Tuning a minibinder against a bacterial rolling circle replication-associated protein

The binder covered a patch of this bacterial rolling circle replication-associated protein where a helix near the N-terminus, the loop leading into it and the C-terminal end of the chain came together. The surface mixed exposed tryptophans and small aliphatic side chains with serines and acidic residues. Nothing here was measured: every structure and every effect on binding was a prediction.

Target sequence: MKLQEIRERTNYTYPLVASSKDVLCSWLSGQSAQYPYALTLTLKQTVQTNTALGSVNRSLKREDCIRIARRFQQKLNRQVFGKRAAESYGKGLRYMVVLEGERSDKRLHLHMAIGAVPRHIKPNVVVARIAAAKQLIVEIDTQYKVDIADSGWLEYIAKEATRNDTDNVLWELCN

Starting binder, 69 residues: MFEKLLRQLFRLRKKLSKRSGVKPFPKKLKAIKKLIKNYRFKFTDSQKSILEFLIENLEQSYPEVIKKR

Co-folded model of the target and the binder:
């Protein structure tokens, strides 16, 4: 029996057990062409809320971050498609949204992968519309970053998304 | 419903990775696939995509477990 035949008969490979991070990263990598823009928004640490006794400041909760992100999506969709198309006809961009910093003493961030931009809208216009939408939301801090999404950014997002068994992905905001 | 199914698929994956001799899970996976089919039109395209990807990944990663039952 030749060495090659022995290896083929006894060469048994288990599929490698991919971690949750590896699986999500693989899925995101297959989506990368659909999300050409990477956005990181820094959130303010507190929000003003009304109580029966008056207005108070409190720390942001997950529900606040979801509300802030949804409002940002609404404003950006309006900036890109116009009020009528966005609000009356439901036109919108494609999003993946991850919340970073929950249950830590670091600043909360919203990471968004953004796609489905109409072909006639150039990248510098997209960046300007993102800035305009951000400025309409008082809970978003002045710091933000917009880049062309690449494999390093997607790997970072997959890491953050799986830090707490995918609880960091705001799936109701992903389309 | 989507987040429940997603967590179940990731949990199932963790159980298979941690245990030697884990019994086949075709009943659990089959139940998950049935629920996805019944609720499919309530999910976004991304939600459907990740659920289908995870199922396919499980089936490719653990073929001897899935073939049984």
């Amino acid at each position: 029996m030749k060495l090659q035949e022995i290896r083929e008969r006894t060469n048994y490979t288990y599929p490698l057990v991919a971690s949750s991070k590896d699986v999500l990263c693989s899925w995101l990598s297959g989506q990368s062409a659909q999300y050409p823009y990477a956005l990181t928004l820094t959130l303010k640490q507190t929000v003003q809320t009304n109580t029966a006794l008056g207005s108070v400041n409190r720390s942001l909760k997950r529900e606040d971050c979801i509300r802030i992100a949804r409002r940002f999506q609404q404003k950006l969709n309006r900036q890109v498609f116009g009020k009528r198309a966005a609000e009356s006809y439901g036109k919108g961009l494609r999003y993946m949204v991850v919340l970073e910093g929950e249950r830590s003493d670091k600043r909360l961030h919203l990471h968004m992968a953004i796609g489905a931009v109409p072909r006639h809208i150039k990248p510098n216009v997209v960046v300007a519309r993102i800035a305009a939408a951000k400025q309409l939301i008082v809970e978003i801090d002045t710091q933000y970053k917009v880049d062309i999404a690449d494999s390093g950014w997607l790997e970072y997002i997959a890491k953050e998304a799986t830090r707490n068994d995918t609880d960091n992905v705001l799936w109701e905001l992903c389309n | 419903m989507f987040e429940k199914l997603l967590r179940q698929l990731f949990r199932l994956r963790k159980k298979l990775s941690k245990r030697s001799g884990v019994k086949p899970f075709p009943k659990k996976l089959k139940a998950i696939k049935k629920l996805i089919k019944n609720y499919r039109f309530k999910f976004t395209d991304s939600q459907k995509s990740i659920l289908e990807f995870l199922i396919e990944n499980l089936e490719q990663s653990y073929p001897e477990v899935i073939k049984k039952r």

The binder met the target with its first and third helices. The first ran past the target's Val17, Ser20 and Trp171, while the third lay against Val23, Trp27, Trp171 and the terminal Asn175. Each step was compared with the best design so far, called the reference.

Step 1, F53K, was predicted to impair binding severely. The binder's Phe53, in the third helix, had rested on the target's Val23, Ser26 and Trp27, and with lysine the model could not place the binder reliably. A flexible, charged chain was probably a poor substitute for a ring on this largely nonpolar patch.

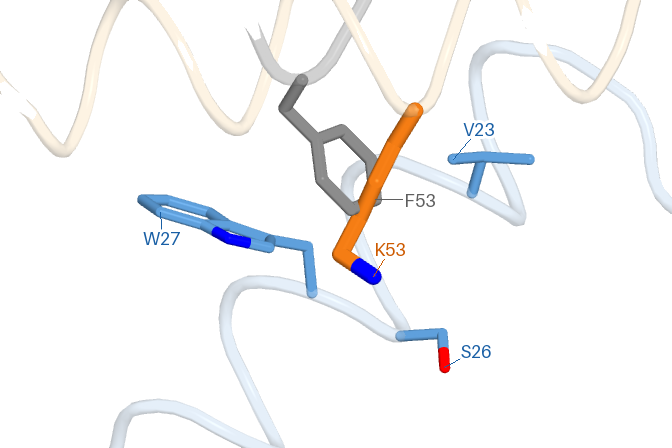
F53K beside target Val23, Ser26 and Trp27, with the old side chain gray, the new one orange and target residues blue. Here and below, any dashes link polar atoms that lie close in one sampled model; the description keeps to bonds found in a majority of the models.

Step 2, I50A/F53M, made the design far less likely to bind, by the model. The binder's Ile50 had touched both Trp27 and Trp171 of the target, a helical turn from Phe53, and the variant had no dependable pose. Shrinking one side chain and removing the other's ring plausibly hollowed out the interface, though the two effects could not be separated.

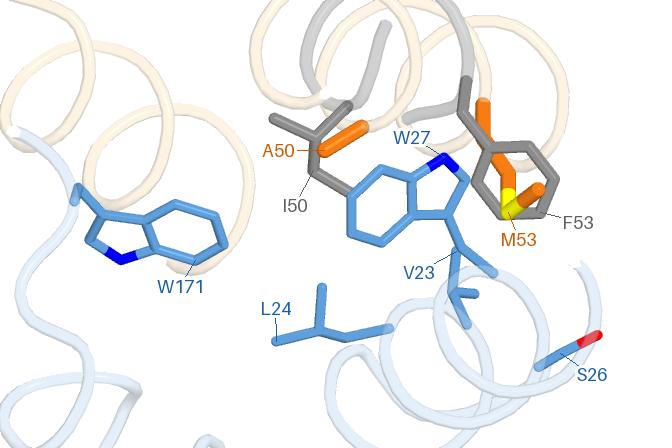
I50A/F53M with target Val23, Leu24, Ser26, Trp27 and Trp171.

Step 3, I50Y, was predicted to improve binding and became the reference. Tyrosine kept both target tryptophans and also reached Leu24, suggesting that a ring filled this space better. The binder shifted, moving its Leu6 off Trp171, its Phe10 off Thr166 and its Glu3 away from the like-charged Glu172, which may also have helped.

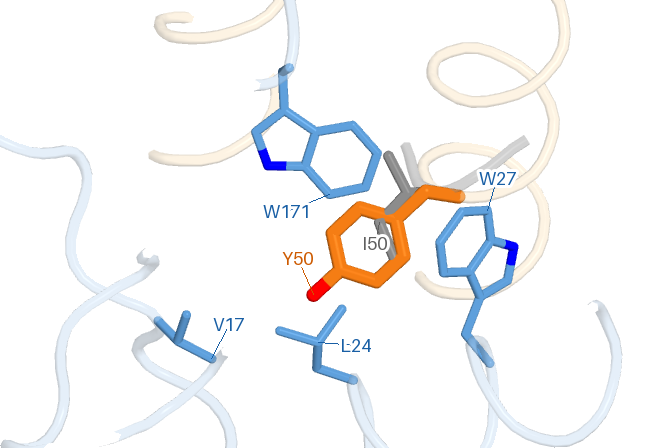
I50Y with target Val17, Leu24, Trp27 and Trp171.

In step 4, F2M/S49Y, predicted binding fell sharply. The binder's Phe2, in the first helix, had leaned on the target's Trp171, and Ser49, in the third, had hydrogen-bonded to Trp27. No trustworthy pose emerged. Losing the ring at position 2 or crowding a snug polar site at 49 could each have been responsible.

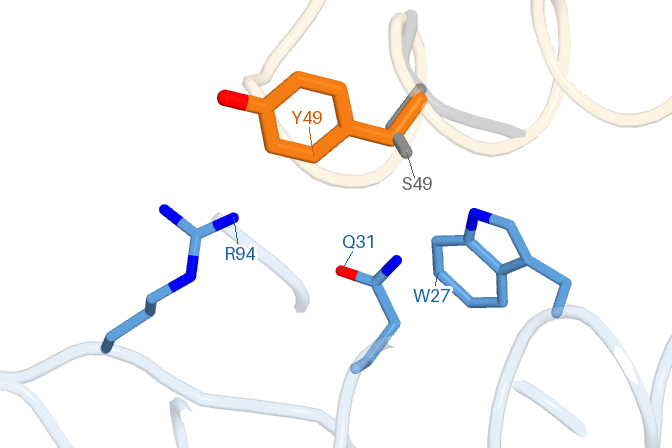
S49Y laid onto the earlier pose, with target Trp27, Gln31 and Arg94.

Step 5, Y50W, left the design much less likely to bind, by the model. Where tyrosine had fitted among the target's Leu24, Trp27 and Trp171, tryptophan gave no convincing complex. Its double ring was presumably too bulky for the space.

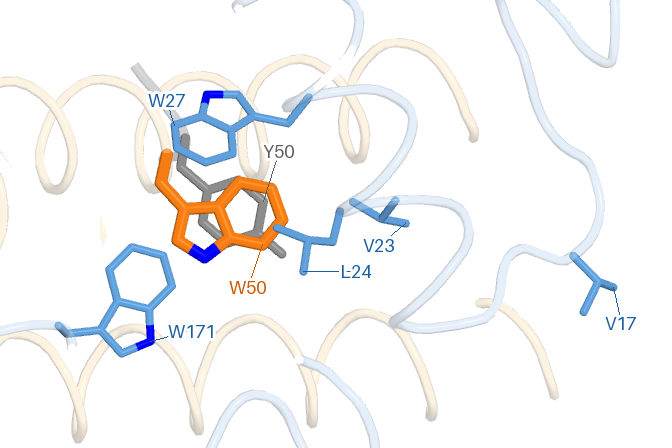
Y50W with target Val17, Val23, Leu24, Trp27 and Trp171.

Step 6, R13L, made binding more likely, by the model, and was carried forward. In the reference, this first-helix arginine only grazed the target's Ser19. Leucine settled against Val17, Ser19 and Ser20, and the binder moved so that its Leu16 also met Val17. A compact nonpolar side chain seemed to suit this loop and helix start better than a long, charged one.

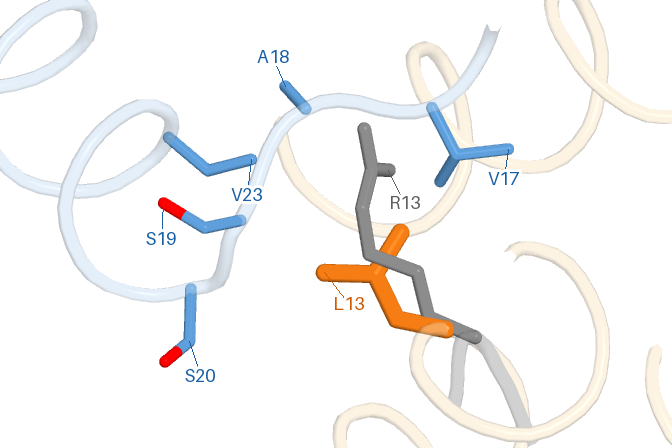
R13L with target Val17, Ala18, Ser19, Ser20 and Val23, the old binder laid onto the new pose.

Step 7, K67Y, was predicted to impair binding. Neither side chain, near the end of the third helix, made lasting contact with the target. The pose nevertheless changed, separating the binder's Leu13 from Ser19 and its Ser17 from Val17. Why so remote an edit did this was unclear.

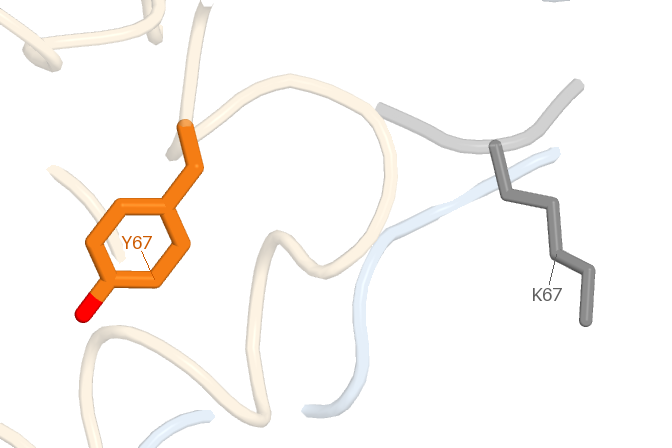
K67Y, the old binder laid onto the new pose, with no target residue close enough to draw.

With step 8, D45E/S46G, came a large predicted loss of binding. Early in the third helix, Asp45 had just brushed the target's Arg94, and glutamate held no contact. Ser46 had sat against Trp27 and Cys174 and hydrogen-bonded to Tyr35 and the Asn175 backbone, whereas glycine merely skimmed Trp27 and Asn175. Glycine also tends to destabilize helices, so it was the likelier cause, but it was not tested alone.

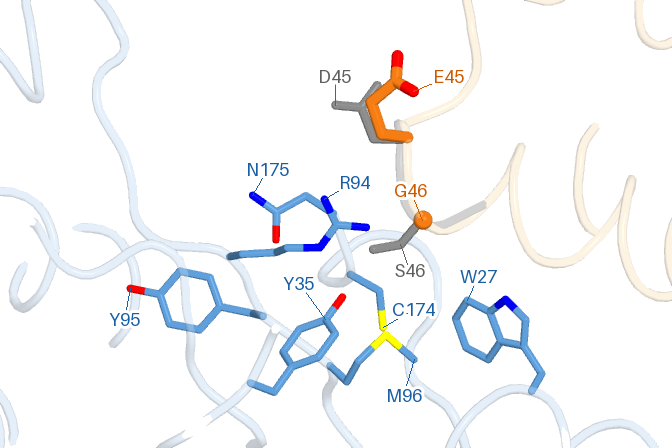
D45E/S46G with target Trp27, Tyr35, Arg94, Tyr95, Met96, Cys174 and Asn175.

Step 9, Q47L, was predicted to impair binding greatly. The third helix's Gln47 had hydrogen-bonded to the backbone of the target's Trp171, a residue that leucine could only lie against. The binder repositioned: its Phe10 traded Ser20 for Asp167 and Trp171, Phe2 left Trp171, and Leu13 left Val17. A new salt bridge from its Glu3 to the target's Arg62 apparently did not make up for this disruption.

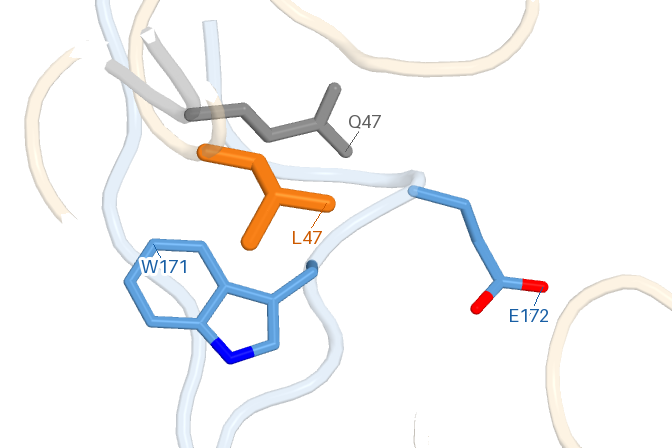
Q47L with target Trp171 and Glu172.

Step 10, T44S/L51F, left predicted binding about the same, and the reference stayed. Thr44, in the loop before the third helix, had touched the target's Cys174 and Asn175 and hydrogen-bonded to the Cys174 backbone. Serine was only marginally in contact, and position 51 engaged the target with neither side chain. The threonine's contacts thus looked dispensable, unless the edits offset each other.

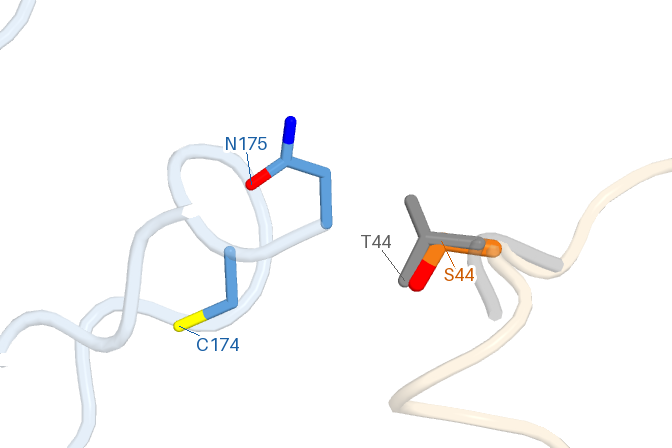
T44S with target Cys174 and Asn175.

Step 11, S17F/F53K, gave a design far less likely to bind, by the model. The binder's Ser17 had touched the target's Val17, and Phe53 had covered Val23, Ser26 and Trp27, but the variant could not be placed with confidence. F53K had done the same alone, so this showed only that phenylalanine at 17 did not rescue it.

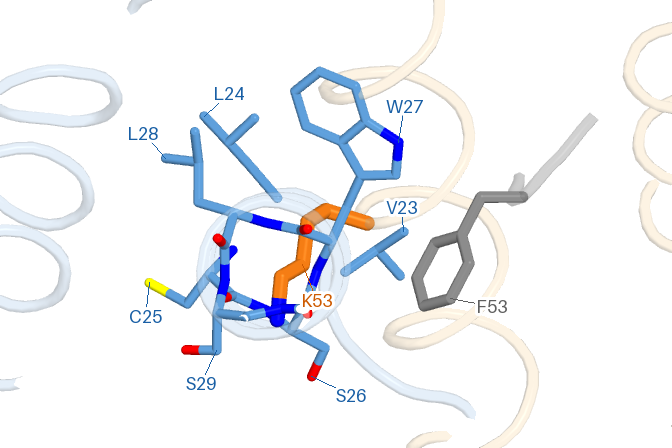
F53K laid onto the earlier pose, with target residues Val23 through Gly30.

Step 12, F10Y/E64R, was predicted to improve binding, and both edits joined the reference. Tyrosine in the first helix lay on the target's Ser20 just as phenylalanine had, while arginine in the third touched the target's Leu16 more lightly than glutamate had. These contacts did not explain the gain, and neither edit could be credited alone.

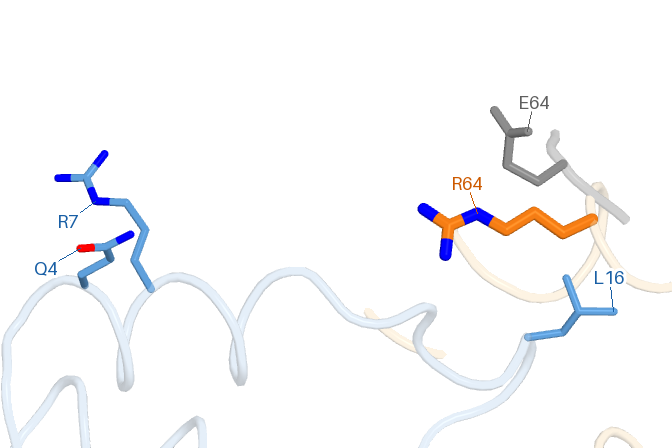
E64R with target Gln4, Arg7 and Leu16.

After step 13, L16W, the design was less likely to bind, by the model. Both leucine and tryptophan at this first-helix position rested on the target's Val17. The extra bulk found no new partner, though the contacts gave no clear reason for the loss.

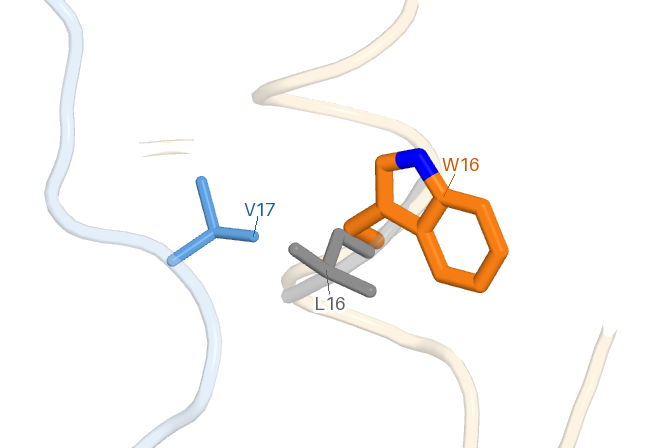
L16W with target Val17, the old binder laid onto the new pose.

Step 14, S46I, was predicted to improve binding and was kept. In this reference, serine touched the target's Cys174 and hydrogen-bonded to the Asn175 backbone. Isoleucine gave up that bond but nestled among Trp27, Met96, Cys174 and Asn175. The binder's Thr44 and Gln47 also lost their bonds to the target backbone, so filling this hydrophobic recess seemed worth more than the polar contacts. It also suggested that the lost hydrogen bond was not the whole story of Q47L.

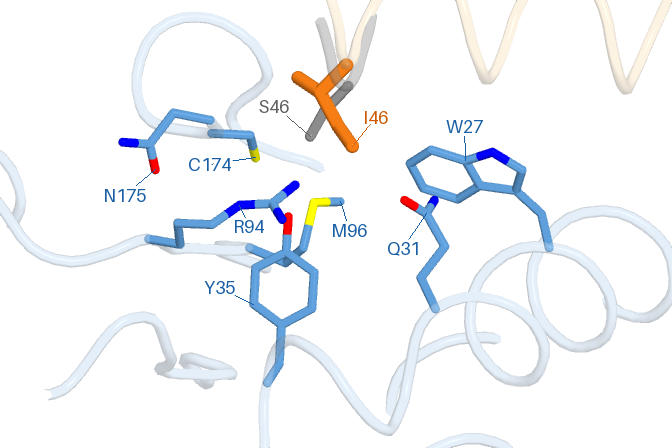
S46I with target Trp27, Gln31, Tyr35, Arg94, Met96, Cys174 and Asn175.

Step 15, Y50F, made no appreciable difference to predicted binding, so tyrosine stayed. Both rings contacted the target's Val23, Leu24, Trp27 and Trp171, implying that the ring mattered and the hydroxyl added little.

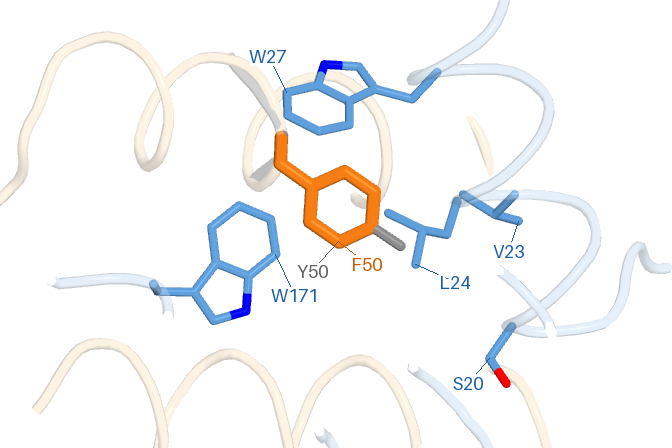
Y50F with target Ser20, Val23, Leu24, Trp27 and Trp171.

For step 16, R19H, predicted binding was essentially unchanged, and the edit was not kept. Arginine and histidine, in the loop after the first helix, each only grazed the target's Leu16, as fitted a peripheral position.

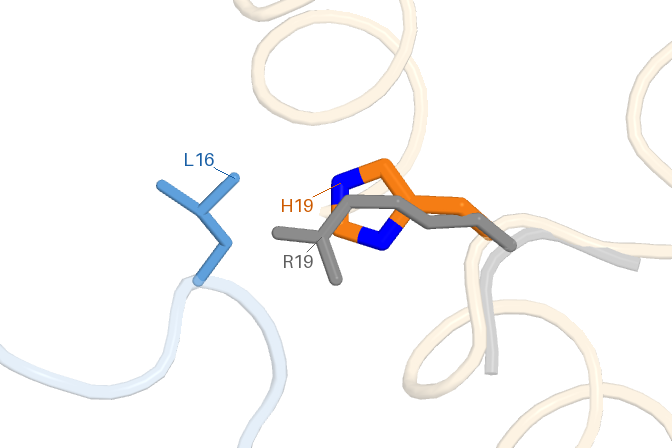
R19H with target Leu16.

The best design was the one from step 14, carrying F10Y/R13L/S46I/I50Y/E64R. By the model, it was far more likely to bind than the starting design, and its interface was predicted with confidence.

Final sequence: MFEKLLRQLYRLLKKLSKRSGVKPFPKKLKAIKKLIKNYRFKFTDIQKSYLEFLIENLEQSYPRVIKKR

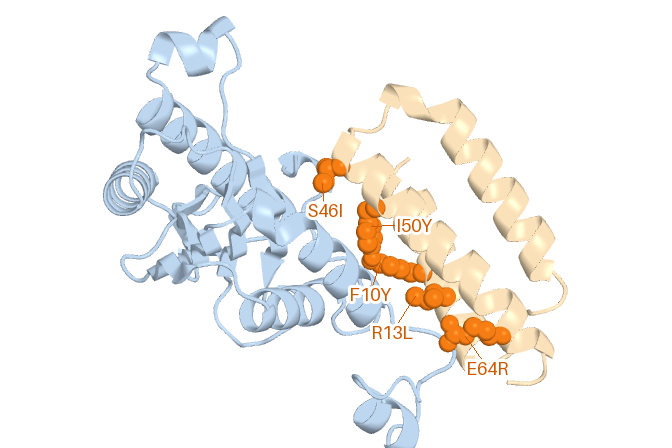
The whole final complex, with the target pale blue, the binder pale orange and side chains that differ from the start as orange spheres.

Overall, the predictions favored well-fitted hydrophobic cover of the target's Val23, Leu24, Trp27 and Trp171. On the binder's third helix, that meant a single aromatic ring at 50, phenylalanine at 53 and isoleucine at 46, reaching toward the target's Met96 and Cys174. Glutamine was preferred to leucine at 47, and Ser49 kept its hydrogen bond to Trp27. On the first helix, leucines at 13 and 16 suited the target's Val17, while Phe2 and Leu6 lay on Trp171 and Lys14 paired with Asp165, though those last three were never tested singly. Tyr10 and Arg64 were favored as a pair.

The predictions argued against lysine at 53, tryptophan at 50 or 16, leucine at 47 and tyrosine at 67, and against the combinations I50A/F53M, F2M/S49Y and D45E/S46G. In the model, this surface favored side chains that matched the available space, and extra bulk alone was no advantage.